The target is a CENP-V/GFA domain-containing protein from Mycosphaerellaceae: MSPSVPPLKTSCHCNAISLTTQAPPKLMNECQCSICRRYGAQWSYYPIDQKDHGVEVNGVPITDYYVREDGKFEVQAQSLVLPTRTYSWGDDSEWFVFCEKCGCIMFWYPQRSAAEGGNGKMGINARMVNDPMTLRFVEKRITYGDAMTTKEGVYDENGPIRKQ

The starting design is an 80-residue minibinder: GRPPHEADDDDVVDYAALSGGNGSPREVRRNLLLMMIDMVLSFMERVMERATDENREEAEAELEEAAEYLEELEAELAAL

Computed backbone of the complex, before any changes:
């Protein structure tokens, strides 16, 4: 029987990278900025500035990883190196993290910790969810920024919210 | 400006609130159920706000399914 309050769980197509969480997302945001639109991503937001934040990648808390210069996430104490690559754009406040094997965009992650002035949260790509039915009651949002278009706007599951 | 993919704090899951401060499994489960109940109620409100004569049958089916799920959540909450 499926759990009545399913946490968000995602995997890339080749299953090399899997994320688990301890709660369903509050929403899924289809950001329309240049890079996010091209990824086709649906961002669900989780905190990482709390000790027991509950976001794990391949069974290890994401904040235990070190991000290498080649974009691989590594936990030296466990001899664990994830087959990731990163892309950074704009002011380099975040990495966009994808599977180097199958190319799936899995999450964005701040380049600075909360202690270093980072935003203390991450975005998990809900398009990679293992069971799409677990998201059917989750709000779908579409957002624009100036860098994407000449108009700003917010979308929901029924389309753009009109502005002149 | 900041890219629109960055979240407002209100859009981020709050694990500390889910733990209820003591982190007992029962209290965590209670808070998860309350969060899901709020999400289902919000979904139902969005369906009702968007209902038209043209989509009425679909809207009614979505509301019925959501209401059944809500009853299950509330029954589980009451049983804690």
């Amino acid at each position: 029987m499926s759990p009545s309050v399913p946490p968000l769980k995602t995997s890339c197509h080749c299953n090399a990278i899997s994320l688990t969480t301890q709660a369903p997302p509050k929403l899924m945001n289809e950001c329309q900025c240049s890079i996010c639109r091209r990824y086709g991503a649906q961002w669900s937001y989780y905190p990482i500035d709390q000790k027991d934040h509950g976001v794990e990648v391949n069974g290890v808390p994401i904040t235990d990883y070190y991000v290498r210069e080649d974009g691989k996430f590594e936990v030296q104490a466990q001899s664990l190196v994830l087959p990731t690559r990163t892309y950074s754009w704009g002011d380099d406040s975040e990495w966009f993290v994808f599977c180097e094997k199958c190319g799936c965009i899995m999450f964005w992650y701040p380049q600075r910790s909360a202690a270093e002035g980072g935003n203390g949260k991450m975005g998990i790509n809900a398009r990679m969810v293992n069971d799409p039915m677990t998201l059917r009651f989750v709000e779908k949002r579409i957002t624009y920024g100036d860098a994407m278009t000449t108009k700003e706007g917010v979308y929901d599951e029924n389309g753009p919210i009109r502005k002149q | 400006g900041r890219p629109p993919h960055e979240a407002d704090d209100d859009d981020v899951v709050d694990y500390a609130a889910l733990s209820g401060g003591n982190g007992s499994p029962r209290e965590v489960r209670r808070n998860l159920l309350l969060m899901m109940i709020d999400m289902v109620l919000s979904f139902m409100e969005r369906v009702m706000e968007r209902a038209t004569d043209e989509n009425r049958e679909e809207a009614e089916a979505e509301l019925e399914e959501a209401a059944e799920y809500l009853e299950e959540l509330e029954a589980e909450l009451a049983a804690l």

The binder's long N-terminal loop runs across target strands bearing Tyr45, Glu94, Phe96, Trp108 and Lys121. Its two helices lie against target loops around Ser4, Pro24 and Phe137. All structures and outcomes here are computed, plausible but untested by experiment. Each round changes binder residues in the working design, the best so far.

## Round 1: Ser19 and Met35

Alanine goes in place of Ser19, which has no steady contact, and leucine in place of Met35, which rests on target Pro24. Checked in silico, the pair looks like a wash and is not kept. Leucine also meets Pro24, so either nonpolar side chain seems to serve.

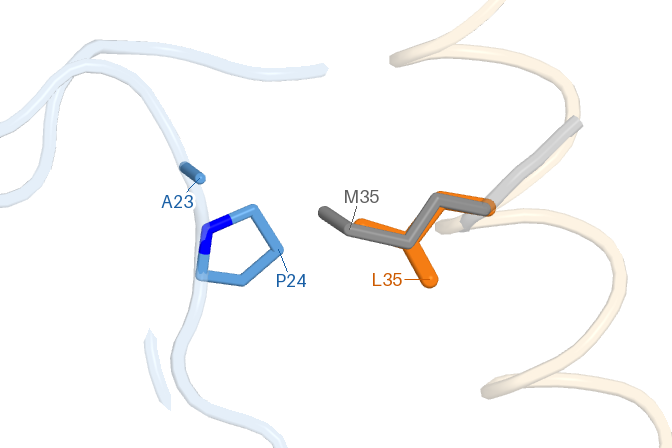
Leucine in place of Met35 near target Ala23 and Pro24, with the old side chain gray, the new one orange and the target blue. Only one of the repeated predictions is pictured each time, with dashes for its possible hydrogen bonds; the text goes by what most predictions agree on, which may be fewer bonds.

## Round 2: Glu6, Asn31 and Glu49

Glycine goes in place of both Glu6 and Asn31, and arginine in place of Glu49. Only Glu6 touches the target, lying against the like-charged Glu94. The variant behaves as an improved binder in the model and becomes the working design. Gly6 merely grazes the target, while binder Ala7 gains contact with target Trp108. Relief of charge repulsion is a plausible cause, though no change is tested alone.

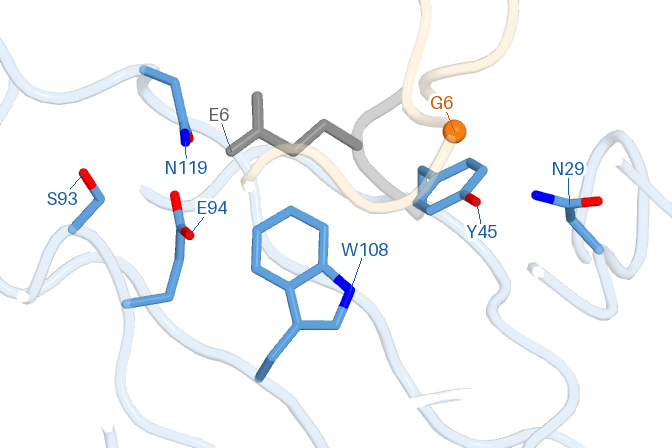
Glycine in place of Glu6 near target Asn29, Tyr45 and Glu94.

## Round 3: Arg29, Met36 and Leu73

This round puts leucine in place of Arg29, glutamine in place of Met36 and isoleucine in place of Leu73. On the target, Arg29 hydrogen-bonds to the Val5 backbone, Met36 touches Val5 and Pro24, and Leu73 meets Ser4. In predicted binding, this is a step backward. Ile73 keeps its contact, but Leu29 loses the hydrogen bond and Gln36 leaves Pro24. A polar amide may suit that nonpolar patch poorly.

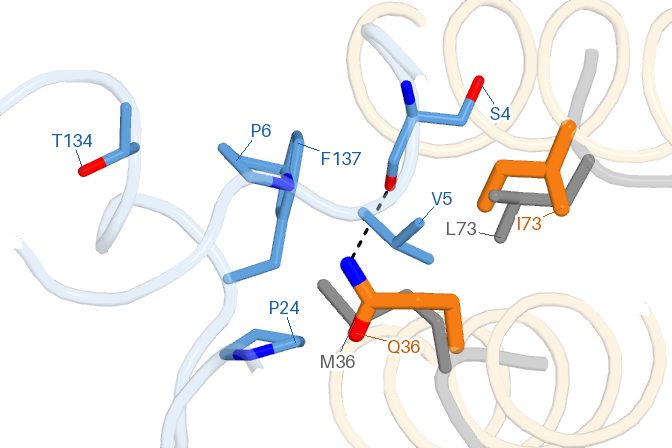
Glutamine in place of Met36 and isoleucine in place of Leu73 near target Ser4, Val5 and Pro24.

## Round 4: Ala7, Val13 and Arg49

Glycine goes in place of Ala7, glutamate in place of Val13 and lysine in place of the contact-free Arg49. Ala7 nestles among target Tyr45, Trp108 and Lys121, while Val13 pairs backbones with Tyr45 and touches Pro25 and Tyr46. The variant is predicted to bind less strongly than the working design. Gly7 makes only a backbone bond to Tyr45, and Glu13 lets go of the target. Losing the strand-like pairing probably contributes.

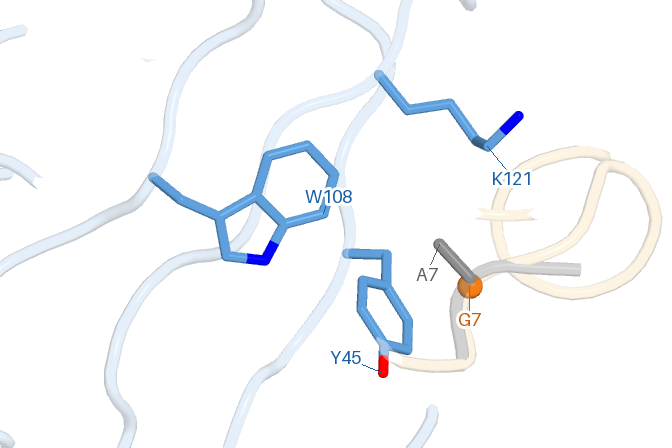
Glycine in place of Ala7 near target Tyr45, Trp108 and Lys121.

## Round 5: Phe43 and Glu76

Histidine goes in place of Phe43, which lies on target Phe137, and arginine in place of Glu76, which hydrogen-bonds to target Ser4. Against the working design, the pair likely loses on binding by a wide margin. His43 still meets Phe137 but offers a smaller, more polar ring. Arg76 only skims the target and cannot accept hydrogen bonds as a carboxylate does. Either change could be responsible.

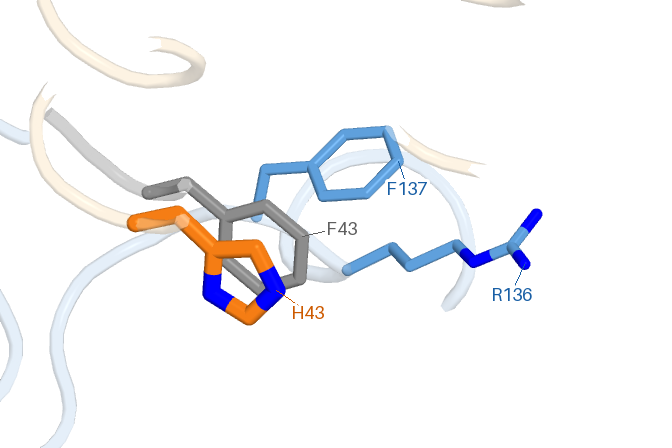
Histidine in place of Phe43 near target Arg136 and Phe137.

## Round 6: Pro4, Ala7 and Arg49

Asparagine goes in place of Pro4, which touches target Lys121, glycine again in place of Ala7 beside target Trp108, and alanine in place of the contact-free Arg49. Modelled binding resembles that of the working design, which stays. Asn4 reaches target Asn29 and Thr143, and Gly7 keeps the backbone bond to Lys121. Glycine can evidently be tolerated here, which points suspicion in round 4 toward Glu13.

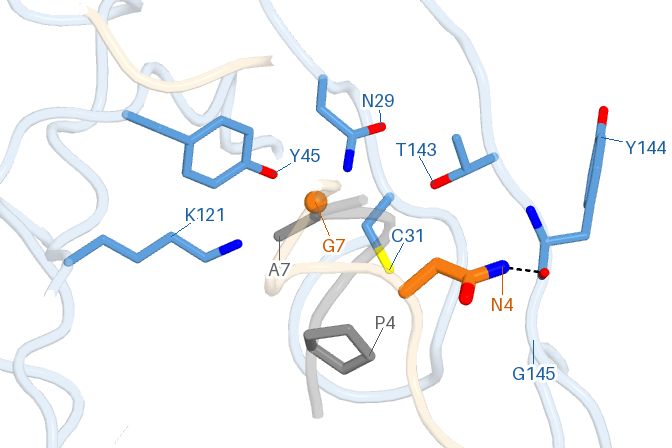
Asparagine in place of Pro4 and glycine in place of Ala7 near target Asn29, Lys121 and Thr143, with the old binder overlaid on the new pose.

## Round 7: Glu65 and Tyr69

Aspartate goes in place of Glu65, which forms a salt bridge with target Arg136. Valine goes in place of Tyr69, which touches target Ser4 and Phe137 and hydrogen-bonds to the Ser4 backbone. In silico, the variant looks no better or worse and is set aside. Both polar links vanish, though Val69 keeps the packing. They may be dispensable, or offset by a new salt bridge from binder Arg2 to target Asp146.

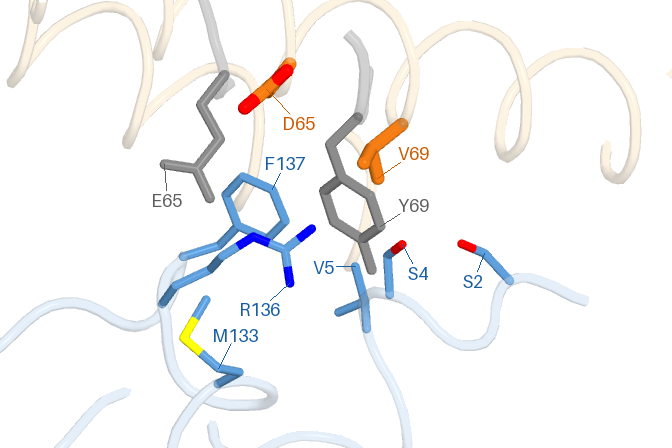
Aspartate in place of Glu65 and valine in place of Tyr69 near target Ser4, Arg136 and Phe137.

## Round 8: Pro3 and Gly21

Serine goes in place of Pro3 and alanine in place of Gly21, neither of which touches the target steadily. The modelled variant behaves as an equivalent binder, and the working design stands. The new residues also stay clear of the target, which probably explains the tie.

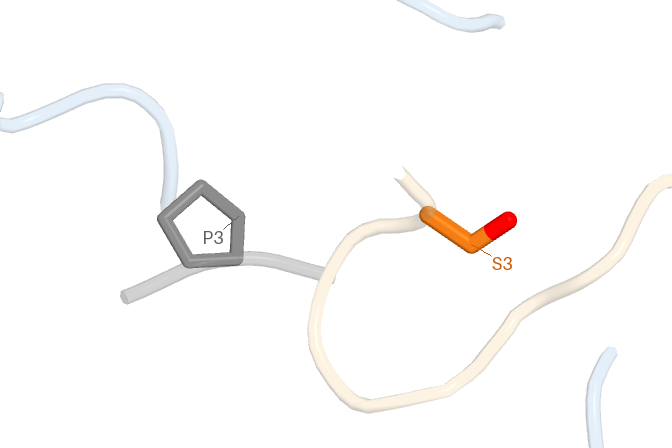
Serine in place of Pro3, with the old binder overlaid on the new pose and no target residue near enough to draw.

## Round 9: Arg29 and Met39

Glutamine goes in place of Arg29, the partner of the target's Val5 backbone, and isoleucine in place of Met39, which touches target Val138. In predicted binding, this is an improvement, and both changes are carried forward. Gln29 meets target Ser2, while Ile39 spans target Pro24, Phe137 and Val138. The branched side chain may fill this nonpolar site better, although binder Arg46 also gains a salt bridge to target Glu157. The hydrogen bond from Arg29 appears expendable.

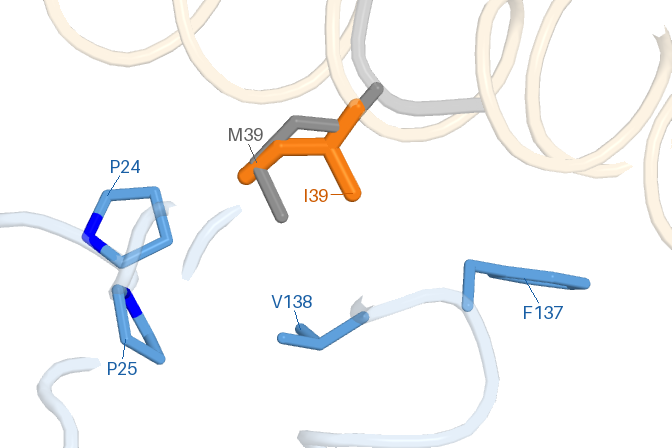
Isoleucine in place of Met39 near target Pro24, Phe137 and Val138.

## Round 10: Gly6, Leu18 and Leu32

This round puts aspartate in place of Gly6, phenylalanine in place of Leu18 and tyrosine in place of Leu32. Gly6 brushes the target, Leu18 is free, and Leu32 rests on target Val5 and Ala23. The variant is expected to bind far less strongly. Tyr32 touches more of the target and Phe18 remains free, but Asp6 returns a negative charge beside target Glu94, and binder Pro4 slips off target Trp108 and Lys121. Repulsion would fit round 2, though crowding by tyrosine is also possible.

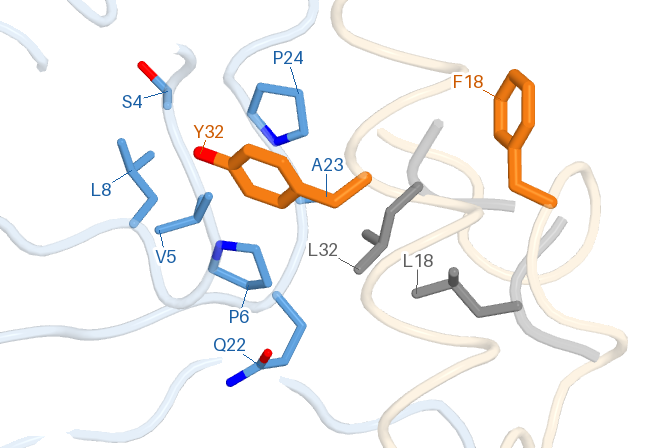
Tyrosine in place of Leu32 and phenylalanine in place of Leu18, with target Val5, Gln22, Ala23 and Pro24.

## Round 11: His5, Asp9 and Glu76

Lysine goes in place of His5, serine in place of Asp9 and aspartate in place of Glu76. His5 sits among target Cys36, Phe96 and Trp108, hydrogen-bonding to Glu94 and, through its backbone, Tyr45. Asp9 pairs with target Lys121, and Glu76 bonds to target Ser2 and Ser4. This set likely loses to the working design on binding. Lys5 leaves the pocket, and neither Ser9 nor the shortened Asp76 holds a contact, so the cost may be shared.

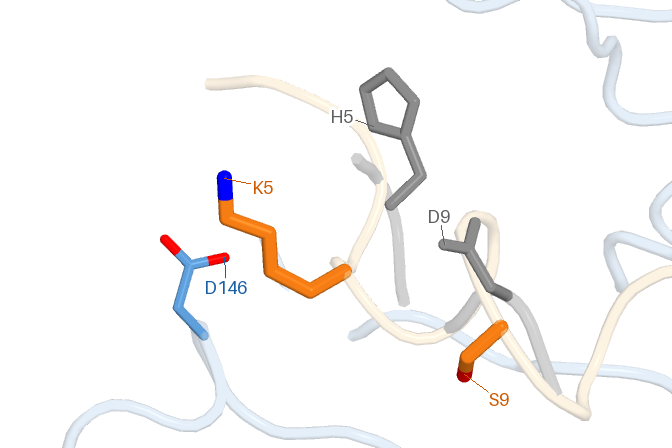
Lysine in place of His5 and serine in place of Asp9, with target Asp146 and the old binder overlaid on the new pose.

## Round 12: Ala7, Asp11 and Glu65

Leucine goes in place of Ala7, lysine in place of Asp11 and tyrosine in place of Glu65. Ala7 adjoins target Trp108 and Lys121, while Asp11 and Glu65 form salt bridges with target Arg141 and Arg136, respectively. Predicted binding trails that of the working design. Leu7 loses Trp108 and the backbone bond to Lys121, perhaps through bulk. Lys11 finds target Glu139 but faces the like-charged Arg141. Tyr65 gives up a salt bridge that seemed optional in round 7, making the loop changes likelier causes.

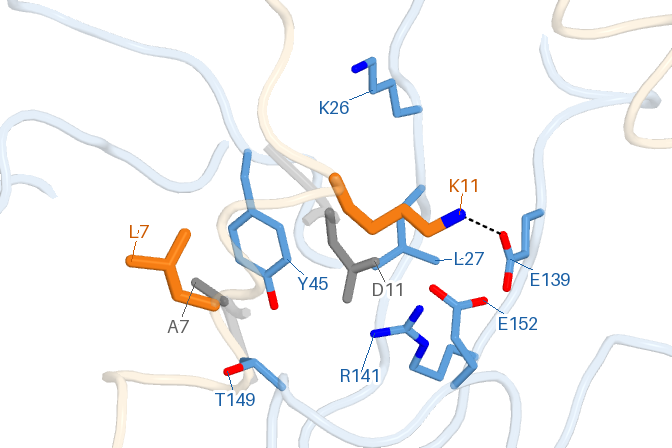
Leucine in place of Ala7 and lysine in place of Asp11 near target Tyr45, Glu139 and Arg141.

## Round 13: Val13, Met35 and Met36

Phenylalanine goes in place of Val13, which lies along target Tyr45 and Tyr46. Tryptophan goes in place of Met35 and isoleucine in place of Met36, both neighbours of target Pro24. Checked in silico, the combination looks like a downgrade. Phe13 keeps the backbone pairing, Trp35 hydrogen-bonds to the Pro24 backbone, and Ile36 retains its partners. However, binder Leu32 loses target Ala23 and Ile39 loses Pro24, suggesting that the large rings displace their neighbours.

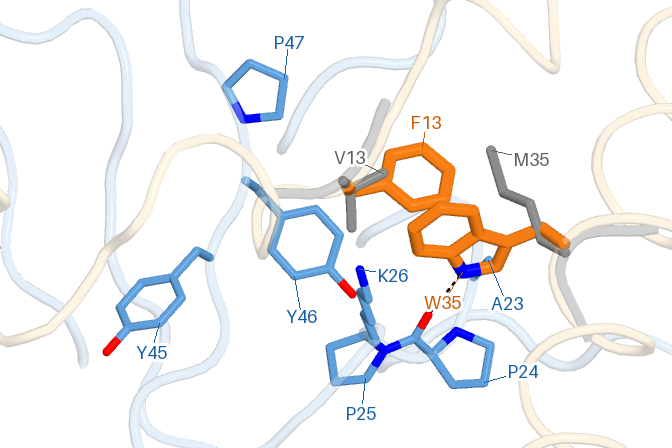
Phenylalanine in place of Val13 and tryptophan in place of Met35 near target Pro24, Lys26 and Tyr46.

## Round 14: Arg2 and His5

Serine goes in place of Arg2, which pairs with target Asp146, and glutamine in place of His5, in the pocket by target Trp108. The variant behaves as a compromised binder in the model. Ser2 makes no steady contact, whereas Gln5 preserves the hydrogen bonds and most of the packing. The lost salt bridge may matter, or a ring may suit the aromatic pocket better than an amide.

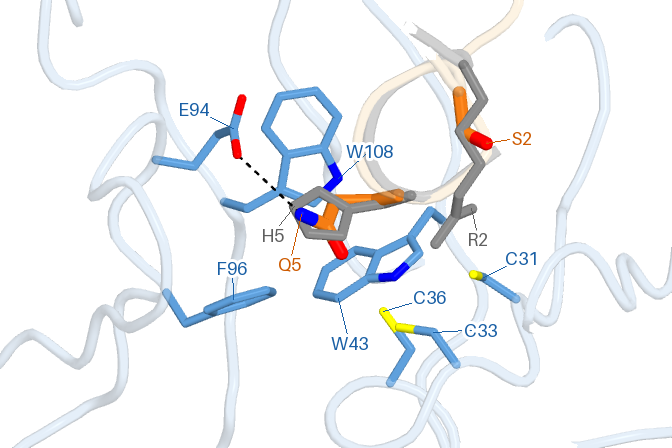
Serine in place of Arg2 and glutamine in place of His5, with target Cys36, Glu94, Phe96 and Trp108.

## Round 15: Tyr15, Val40 and Arg46

Arginine goes in place of Tyr15, phenylalanine in place of Val40 and leucine in place of Arg46. Tyr15 lies against target Pro47, Gln50 and His53, Val40 touches target Phe137, and Arg46 bonds to target Glu157 and the Phe137 backbone. In predicted binding, this is a large step backward. The model finds no reliable placement for the binder, so contacts cannot show which change is responsible.

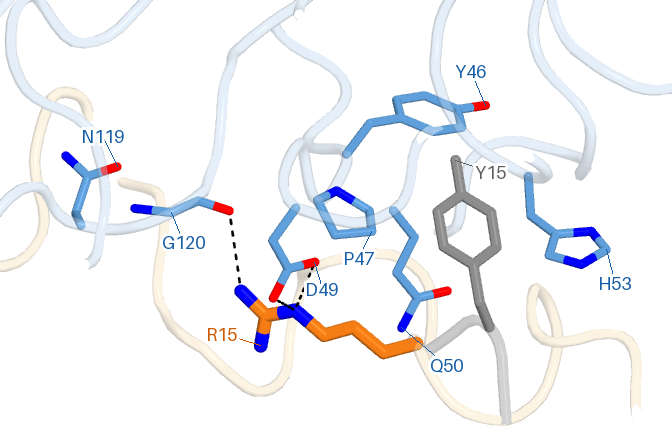
Arginine in place of Tyr15 near target Tyr46, Pro47, Gln50 and His53.

## What the target asks of a binder

The best design is the one from round 9: GRPPHGADDDDVVDYAALSGGNGSPREVQRGLLLMMIDIVLSFMERVMRRATDENREEAEAELEEAAEYLEELEAELAAL

It carries Gly6, Gln29, Gly31, Ile39 and Arg49, has a confidently modelled interface, and is predicted to bind better than the starting design.

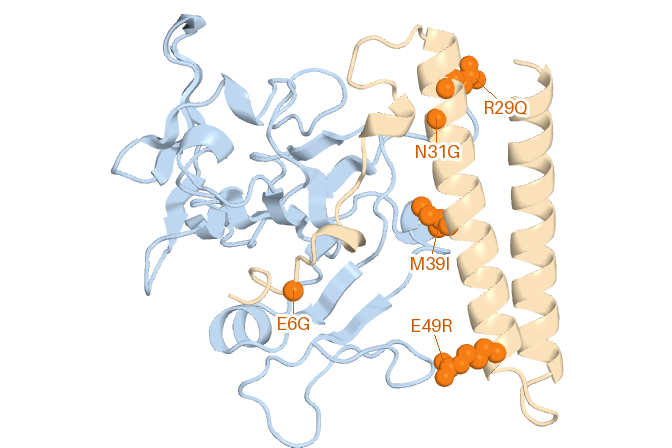
The final complex, with the target pale blue, the binder pale orange and side chains that differ from the start as orange spheres.

Because changes come in groups, individual preferences are inferences. In the binder's loop, the predictions favor histidine at 5 for the target's aromatic pocket, glycine at 6, a small residue at 7, valine at 13 along target Tyr45, and tyrosine at 15. They also favor complementary charges, with Arg2, Asp9 and Asp11 facing target Asp146, Lys121 and Arg141.

On the helices, they favor medium-sized nonpolar side chains at 32, 35, 36, 39 and 40, against target Val5, Pro24 and Phe137, with phenylalanine at 43. Arg46 and Glu76 supply polar links to target Glu157 and Ser4. The predictions argue against an acid beside target Glu94, a base beside target Arg141, and added bulk around target Pro24.